Engineer: The target is a thioesterase domain-containing protein from Polyporales: MYLVHHRGTQGPESPDPPADETELLSPAEEERAKLSELGFDPESFWEQQVVWGDHDSFQHVNNVRYVRFFESGRFHWMQALGRELGGPKRAEQLIHGEGVSLILKSLSIDYKAPVTFPDTLLVAHKPHPGSNNGQGKTSFFVAGAIWSYAQRRIVTESDSVLVWYDYDKLTKCDPGEAAKAALRRRMNLRGVPEAIGS

The starting design is an 81-residue minibinder: SEKARLLRELIARMRRATAELKGGGSIAEAERVKAEAKARYMENFDMELEENLSPEEQALLDEFREDYGRLREEIARAKAQ

The predicted pose of the binder on its target:
């Protein structure tokens, strides 16, 4: 949305809108704005190309491919979390299973609309507290969403349980207050949506 | 059980590597033993879902974790010299 001057310009326009607000109305910015409004972490946003070979014999993206799409976005998000906790070194540790890091315990996927080539997807993640305080001392919930650029909507949703794991001791662990605070902040980025997949 | 047998084997290998390293052995060999023990453990156990272990398996898992930590610490000590 252009909040700025409609001055009928035959010469240079003096104020630029914030560099991307008019450009944020493009299809690429629409998805990010809507996912951010739903509380998805902008640092989790991962663009995933759909290739022709992702189809199965029913001419839609095979359901197992979505697991990989969410996985790619999850590791992208883990790098962002790691950077907050301890910079580039911590980000590398989280994605390589070093020190205190994360394991996927469970993943459920709700397929709302089929995806076909050609398409580009935006994968997004956000932590959430879950219903009725189901979060354990070593685990937390993560909601996922996939936006289809071709369909201009969310087409797939997920919910997962991640577990803090100490790869030096090979056991589940409490990640410490810094990690828990980082997760709480990312749970409150913008309006918390209802639980996904209900 | 297969899990108990595996854990006993890994514990024995790690204890040997720790002793050899304390005696001036190769850091590279100790690193290889630690990496192999971790890999074999992860291939055969649900690392975060170890909720259905027998008492024997749980005791061996506790022992395995202790010996893994000792080997890790000894490697770090040897590298600091």
């Amino acid at each position: 949305m252009y909040l700025v001057h409609h001055r009928g310009t035959q010469g240079p326009e003096s104020p630029d809108p914030p560099a991307d607000e008019t450009e944020l109305l493009s299809p690429a910015e629409e998805e990010r704005a809507k996912l951010s409004e739903l509380g998805f972490d902008p640092e989790s946003f991962w663009e995933q190309q759909v290739v022709w070979g992702d189809h199965d014999s029913f001419q839609h993206v095979n359901n197992v491919r979505y697991v990989r799409f969410f996985e790619s976005g999850r590791f992208h998000w883990m790098q962002a979390l790691g950077r907050e906790l301890g910079g580039p070194k911590r980000a590398e540790q989280l994605i390589h299973g070093e020190g205190v890091s994360l394991i996927l315990k469970s993943l459920s996927i709700d397929y709302k609309a089929p995806v076909t080539f050609p398409d580009t997807l935006l994968v997004a993640h956000k932590p959430h507290p879950g219903s009725n305080n189901g979060q354990g001392k070593t685990s937390f919930f993560v909601a996922g969403a996939i936006w289809s650029y071709a369909q201009r909507r969310i087409v797939t949703e997920s919910d997962s349980v991640l577990v803090w794991y100490d790869y030096d001791k090979l056991t589940k662990c409490d990640p410490g207050e810094a990690a828990k605070a980082a997760l709480r902040r990312r749970m409150n980025l913008r309006g918390v949506p209802e639980a996904i997949g209900s | 059980s297969e899990k108990a047998r595996l854990l006993r084997e890994l514990i024995a290998r790690m204890r040997r590597a720790t002793a050899e390293l304390k005696g001036g052995g190769s850091i590279a060999e100790a690193e290889r033993v630690k990496a192999e023990a971790k890999a074999r453990y992860m291939e055969n156990f649900d690392m975060e879902l170890e909720e259905n272990l027998s008492p024997e398996e749980q005791a061996l898992l506790d022992e395995f974790r202790e010996d893994y930590g000792r080997l890790r610490e000894e490697i770090a000590r040897a590298k600091a010299q």

Where do they meet?

Analyst: The site comprises target strand residues Ile103, Leu104, Lys105, Val163, Tyr165, Leu170, Thr171 and Lys172, plus loop residues Tyr167, Asp168 and Lys169. All structures and binding outcomes here are computed, not measured.

Engineer: The first binder mutant changes phenylalanine 45 to glutamine and glutamate 48 to methionine in helix 3, and proline 55 to aspartate in helix 4. None of the old residues touches the target steadily. Would it lose grip?

Analyst: No, its predicted grip tightens, and it becomes the baseline. Gln45 hydrogen-bonds to the backbone of target Lys105. Met48 rests against target Ile103 and Tyr165, forming a backbone hydrogen bond with the latter. Binder Tyr41 and Leu49 also gain hydrogen bonds, while Asp55 makes no lasting contact. Helix 3 probably fits better, though no single substitution can be credited.

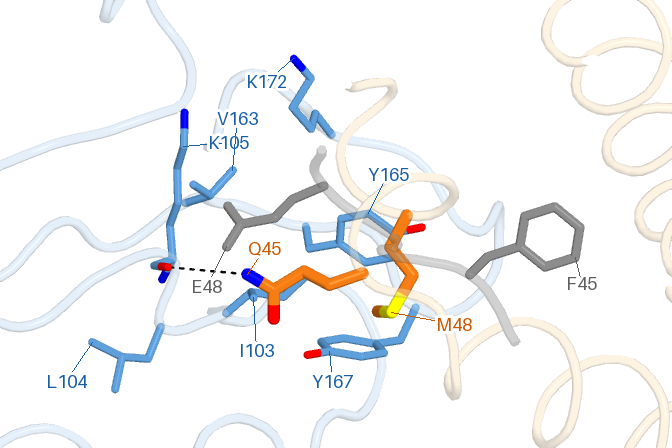
Glutamate 48 to methionine and phenylalanine 45 to glutamine, with old side chains gray, new ones orange, and target residues, including Ile103, Lys105 and Tyr165, blue. Throughout, dashed lines are the polar contacts of just the one model drawn; only those that persist from model to model count as bonds in the text.

Engineer: Binder Leu49, in helix 3, lies against target Lys105, Val163 and Lys172. Would binding be better or worse after changing leucine 49 to methionine?

Analyst: Neither, it is predicted to be similar, so leucine stays. Methionine touches target Ile103, Lys105 and Val163, although binder Met48 loses its backbone hydrogen bond. Either nonpolar side chain seems to suit this patch.

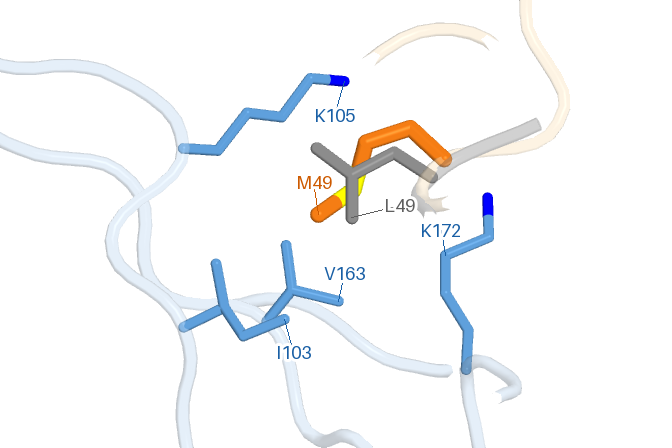
Leucine 49 to methionine, with target Ile103, Lys105, Val163 and Lys172.

Engineer: In helix 4, Arg65 hydrogen-bonds to the backbone of target Leu170 and touches Thr171. Does arginine 65 to glutamine improve complementarity?

Analyst: No, predicted binding is essentially unchanged, and arginine stays. Glutamine gives up the Thr171 contact but keeps the hydrogen bond, suggesting that positive charge is dispensable here.

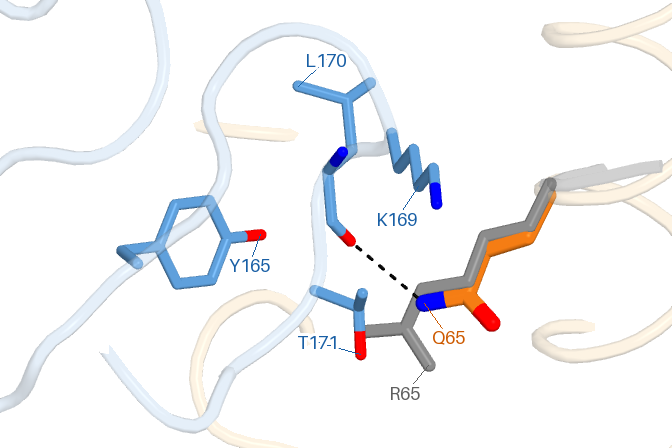
Arginine 65 to glutamine, with target Leu170 and Thr171.

Engineer: Back at the target's Lys105, Val163 and Lys172, would changing binder leucine 49 to glutamate loosen the grip?

Analyst: Yes, the modelled grip loosens greatly, so the baseline stands. Glutamate no longer nestles against Val163 or Lys172, and binder Met48 loses its hold on target Tyr165. Despite the nearby lysines, this patch probably needs nonpolar cover, and partly burying a charge is costly.

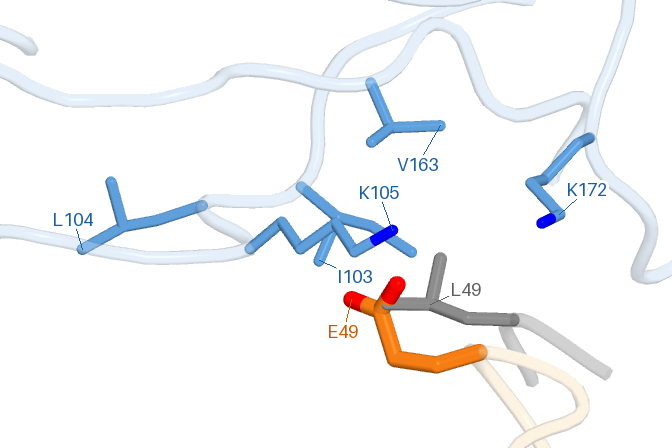
Leucine 49 to glutamate, with target Lys105, Val163 and Lys172.

Engineer: Phe64, in helix 4, leans on target Leu170. Is binding better or worse with phenylalanine 64 to threonine?

Analyst: Neither, the prediction is similar, and phenylalanine stays. The smaller threonine has no steady target contact, so the ring apparently contributes little.

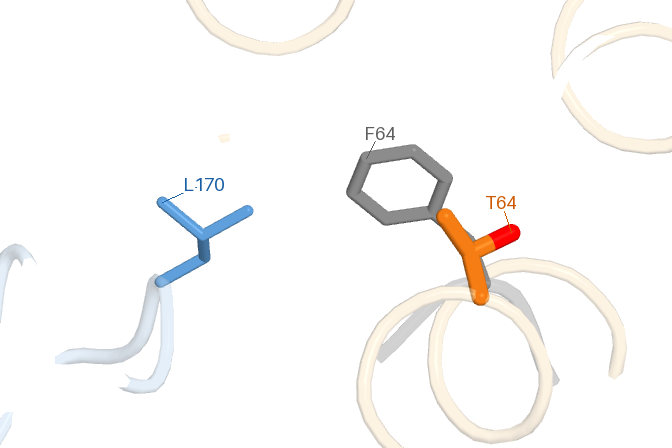
Phenylalanine 64 to threonine, with target Leu170.

Engineer: Asn44 sits in a binder loop, without lasting target contact. Does asparagine 44 to arginine improve the fit?

Analyst: Yes, predicted binding improves, making this the baseline. Arginine has no steady contact either, but neighboring Gln45 now touches target Ile103 and hydrogen-bonds to the Leu104 backbone, while binder Met48 loses its backbone bond. The benefit may be indirect, through repositioning helix 3.

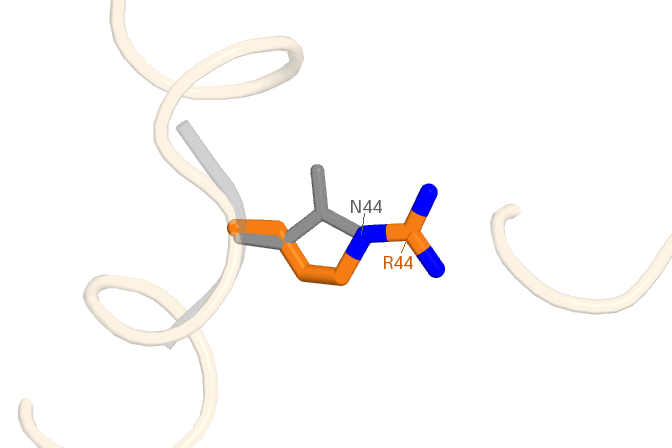
Asparagine 44 to arginine, with no target residue close enough to draw.

Engineer: The next mutant combines lysine 38 to glutamate, leucine 49 to methionine and arginine 65 to alanine. Lys38, in helix 2, touches target Leu170 and hydrogen-bonds to the Tyr167 backbone. Leu49 covers the target's Val163 patch, and Arg65 holds its Leu170 and Thr171. Would the binder lose grip?

Analyst: Yes, its predicted grip is far looser, and the baseline stays. No reliable bound arrangement emerges, so contacts cannot explain why. Methionine alone is tolerated earlier, which casts suspicion on the other substitutions or the combination.

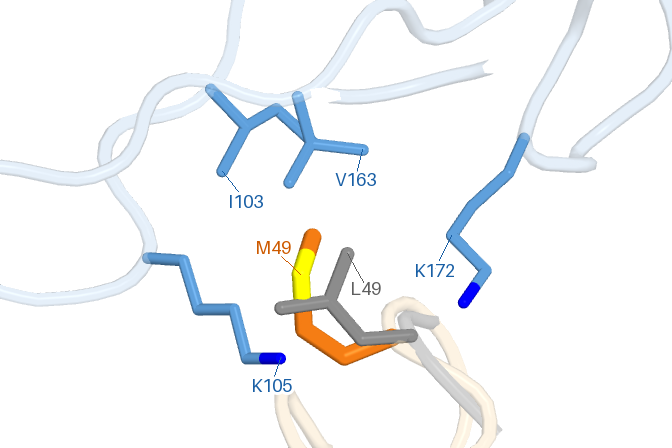
Leucine 49 to methionine, with target Ile103, Lys105, Val163 and Lys172.

Engineer: Binder Lys38 and Leu49 have those same partners, and Met48 touches target Ile103 and Tyr165. Is binding better or worse after lysine 38 to leucine, methionine 48 to leucine and leucine 49 to glutamine?

Analyst: Far worse, by prediction, so none is kept. The binder cannot be placed with confidence. A polar residue at 49 may hurt, as glutamate does, but that effect is not isolated.

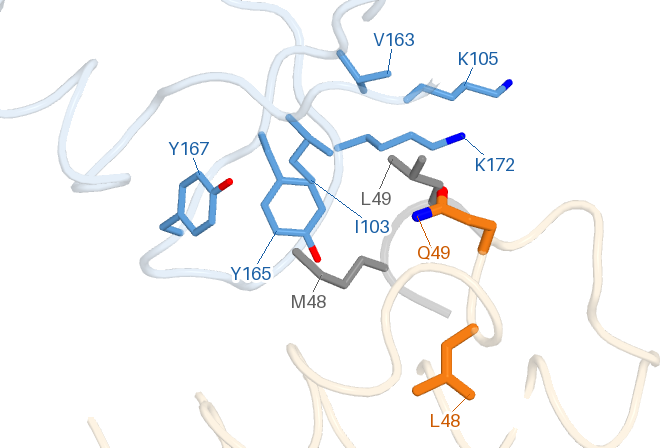
Leucine 49 to glutamine and methionine 48 to leucine, overlaid on the earlier design's pose, with target Ile103, Val163 and Tyr165.

Engineer: Tyr41, in helix 2, hydrogen-bonds to target Tyr165 and the Leu170 backbone. In helix 4, Arg65 holds target Leu170 and Thr171, and Arg72 forms a salt bridge with target Asp168. Do tyrosine 41 to phenylalanine, arginine 65 to glutamate and arginine 72 to glutamate improve complementarity?

Analyst: No, computed binding worsens, and the baseline holds. Phe41 still touches Leu170 but lacks the hydrogen bonds, Glu65 bonds to Thr171 instead of Leu170, and the salt bridge disappears. Repulsion from Asp168 is plausible, though the substitutions' effects cannot be separated.

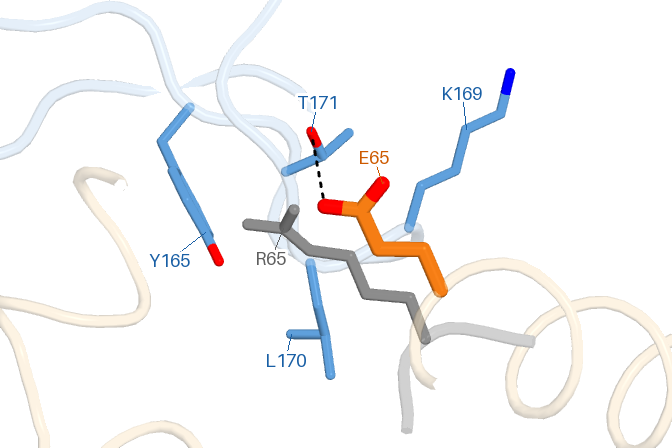
Arginine 65 to glutamate, with target Leu170 and Thr171.

Engineer: Consider methionine 48 to glutamine, leucine 49 to tyrosine and glutamate 50 to valine. Binder Met48 and Leu49 cover the target strands around Ile103 and Val163, while loop residue Glu50 grazes target Thr171 and Lys172. Would the grip loosen?

Analyst: Yes, the predicted loss is large, and the mutant is dropped. Gln48 only brushes its partners, and Val50 has no stable contact. Tyr49 covers the patch and bonds to the backbone of target Leu104, but the backbone bond to Lys172 goes, as do binder Gln45's contacts with Ile103 and Leu104. Polarity at 48 and bulk at 49 may both contribute.

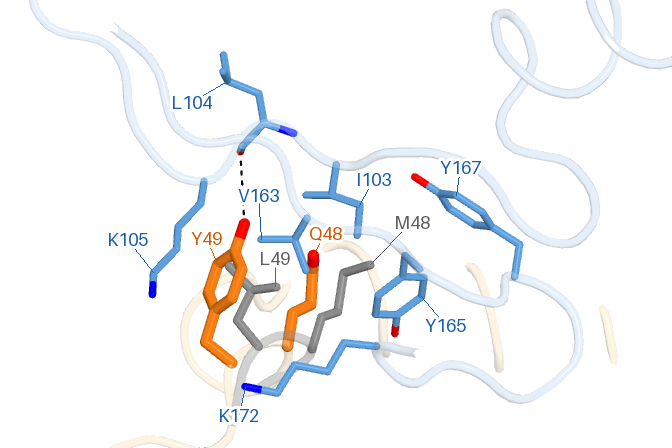
Leucine 49 to tyrosine and methionine 48 to glutamine, with target Ile103, Leu104, Val163 and Tyr165.

Engineer: With Glu50 just skimming target Thr171 and Lys172, is binding better or worse after glutamate 50 to lysine alone?

Analyst: Worse, the prediction suggests, so glutamate stays. Lysine finds no steady partner, and binder Met48 regains its backbone bond, so contacts explain little. Positive charge near target Lys172 may be unfavorable.

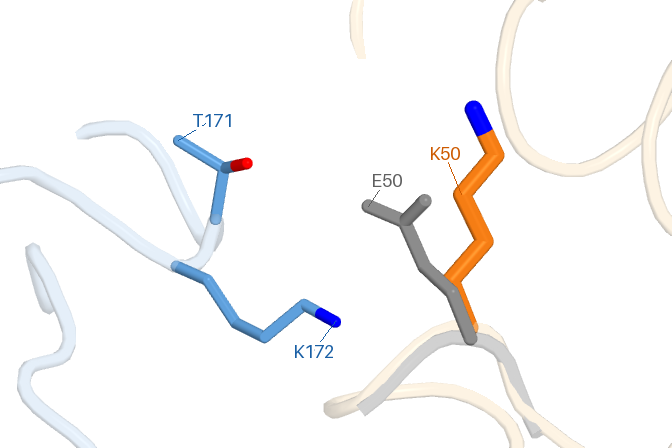
Glutamate 50 to lysine, with target Thr171 and Lys172.

Engineer: Leu21, in helix 1, has no regular target contact. Does leucine 21 to valine improve the interface?

Analyst: No, modelled binding is about the same, and leucine stays. Valine does not engage the target either, which probably explains the indifference.

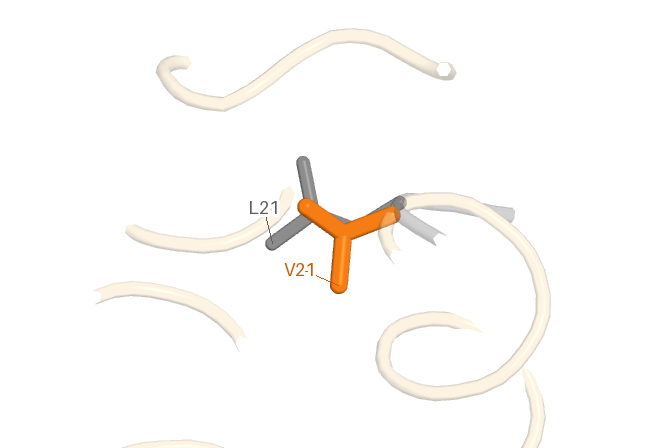
Leucine 21 to valine, with no target residue near enough to show.

Engineer: Glu2, in the same helix, also lacks a target partner. Would glutamate 2 to aspartate cost any grip?

Analyst: No, the expected grip stays much the same, and so glutamate remains. Aspartate likewise has no partner and keeps the charge, so presumably little changes.

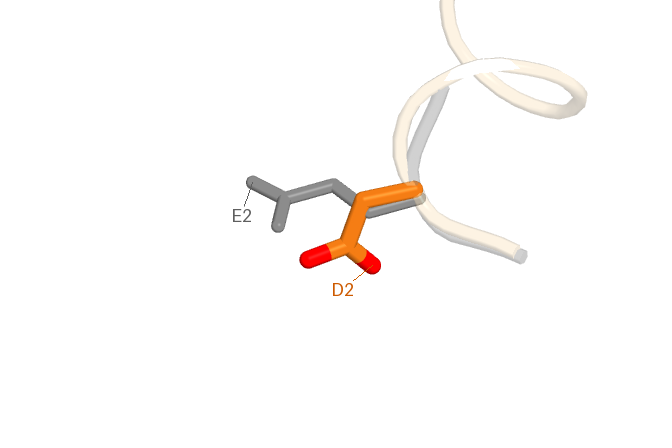
Glutamate 2 to aspartate, with no target residue close enough to appear.

Engineer: Binder Tyr41 rests on target Leu170 and hydrogen-bonds to its backbone and to Tyr165. Would binding be better or worse after tyrosine 41 to alanine?

Analyst: Better, as predicted here, and this becomes the baseline. Alanine makes no steady contact, but its neighbors rearrange. Binder Met42 moves from target Tyr167 to Tyr165, Leu49 also reaches Tyr165, and Met48 trades its packing there for a backbone hydrogen bond. Removing the bulky ring may let them settle more favorably, outweighing the lost bonds.

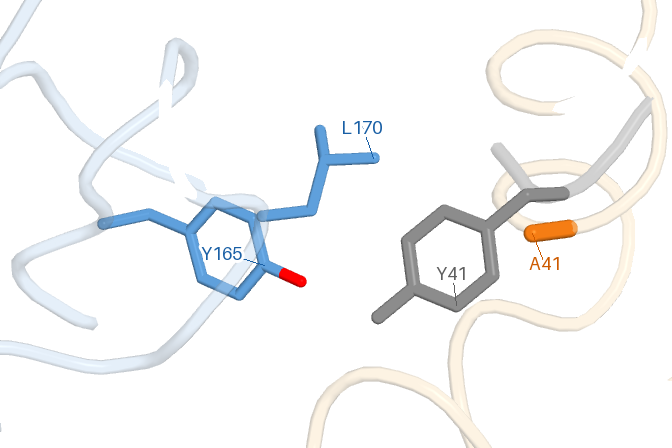
Tyrosine 41 to alanine, with target Tyr165 and Leu170.

Engineer: Binder Lys38 now touches target Leu170, Gln45 engages target Ile103 and Leu104, and Arg65 hydrogen-bonds to target Leu170 and Thr171. Do lysine 38 to arginine, glutamine 45 to histidine and arginine 65 to tyrosine improve complementarity?

Analyst: No, predicted binding worsens sharply, and none is kept. There is no trustworthy placement from which to read contacts. Bulkier side chains may crowd the interface, but that is conjecture.

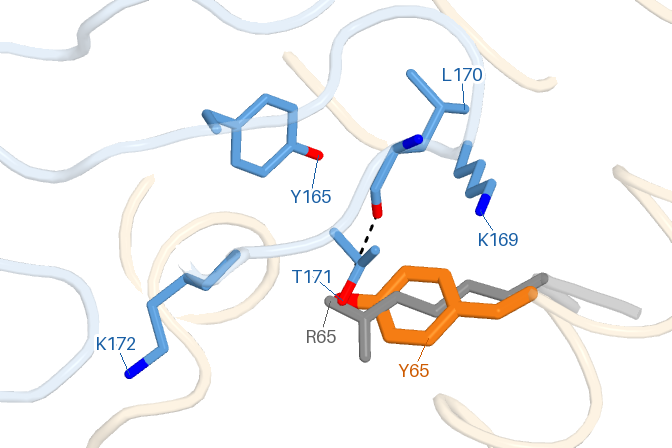
Arginine 65 to tyrosine, with target Tyr165, Leu170 and Thr171.

Engineer: Which design is best overall?

Analyst: The one carrying Ala41, Arg44, Gln45, Met48 and Asp55. It is predicted to bind far better than the start, with a confidently modelled interface: SEKARLLRELIARMRRATAELKGGGSIAEAERVKAEAKARAMERQDMMLEENLSDEEQALLDEFREDYGRLREEIARAKAQ

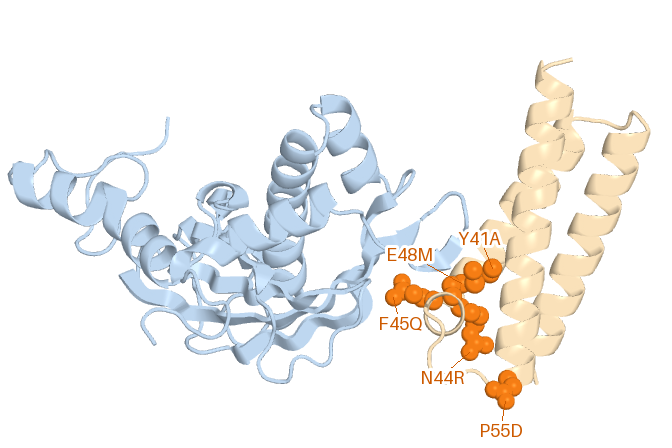
The final complex, with the target pale blue, the binder pale orange, and side chains that differ from the start as orange spheres.

Engineer: What does this target want from a binder?

Analyst: The predictions favor nonpolar cover over its strands, together with hydrogen bonds to its backbone. Binder position 49 suits leucine or methionine, with leucine reaching target Ile103, Lys105, Val163, Tyr165 and Lys172. Alongside it, polar Gln45 bonds to target Leu104, while nonpolar Met42 and Met48 meet target Tyr165 and Leu170. Binder Lys38, Phe64 and Tyr68 also surround Leu170, though 64 tolerates threonine.

They also favor small alanine at binder position 41, arginine at 44, and a hydrogen-bond donor, arginine or glutamine, at 65. Complementary charges complete the interface, pairing binder Arg72 with target Asp168 and binder Glu51 with target Lys105. They disfavor glutamate at 49 and lysine at 50. Acidic residues at 65 and 72, and replacements for Lys38, also merit caution, though that evidence comes only from combined substitutions.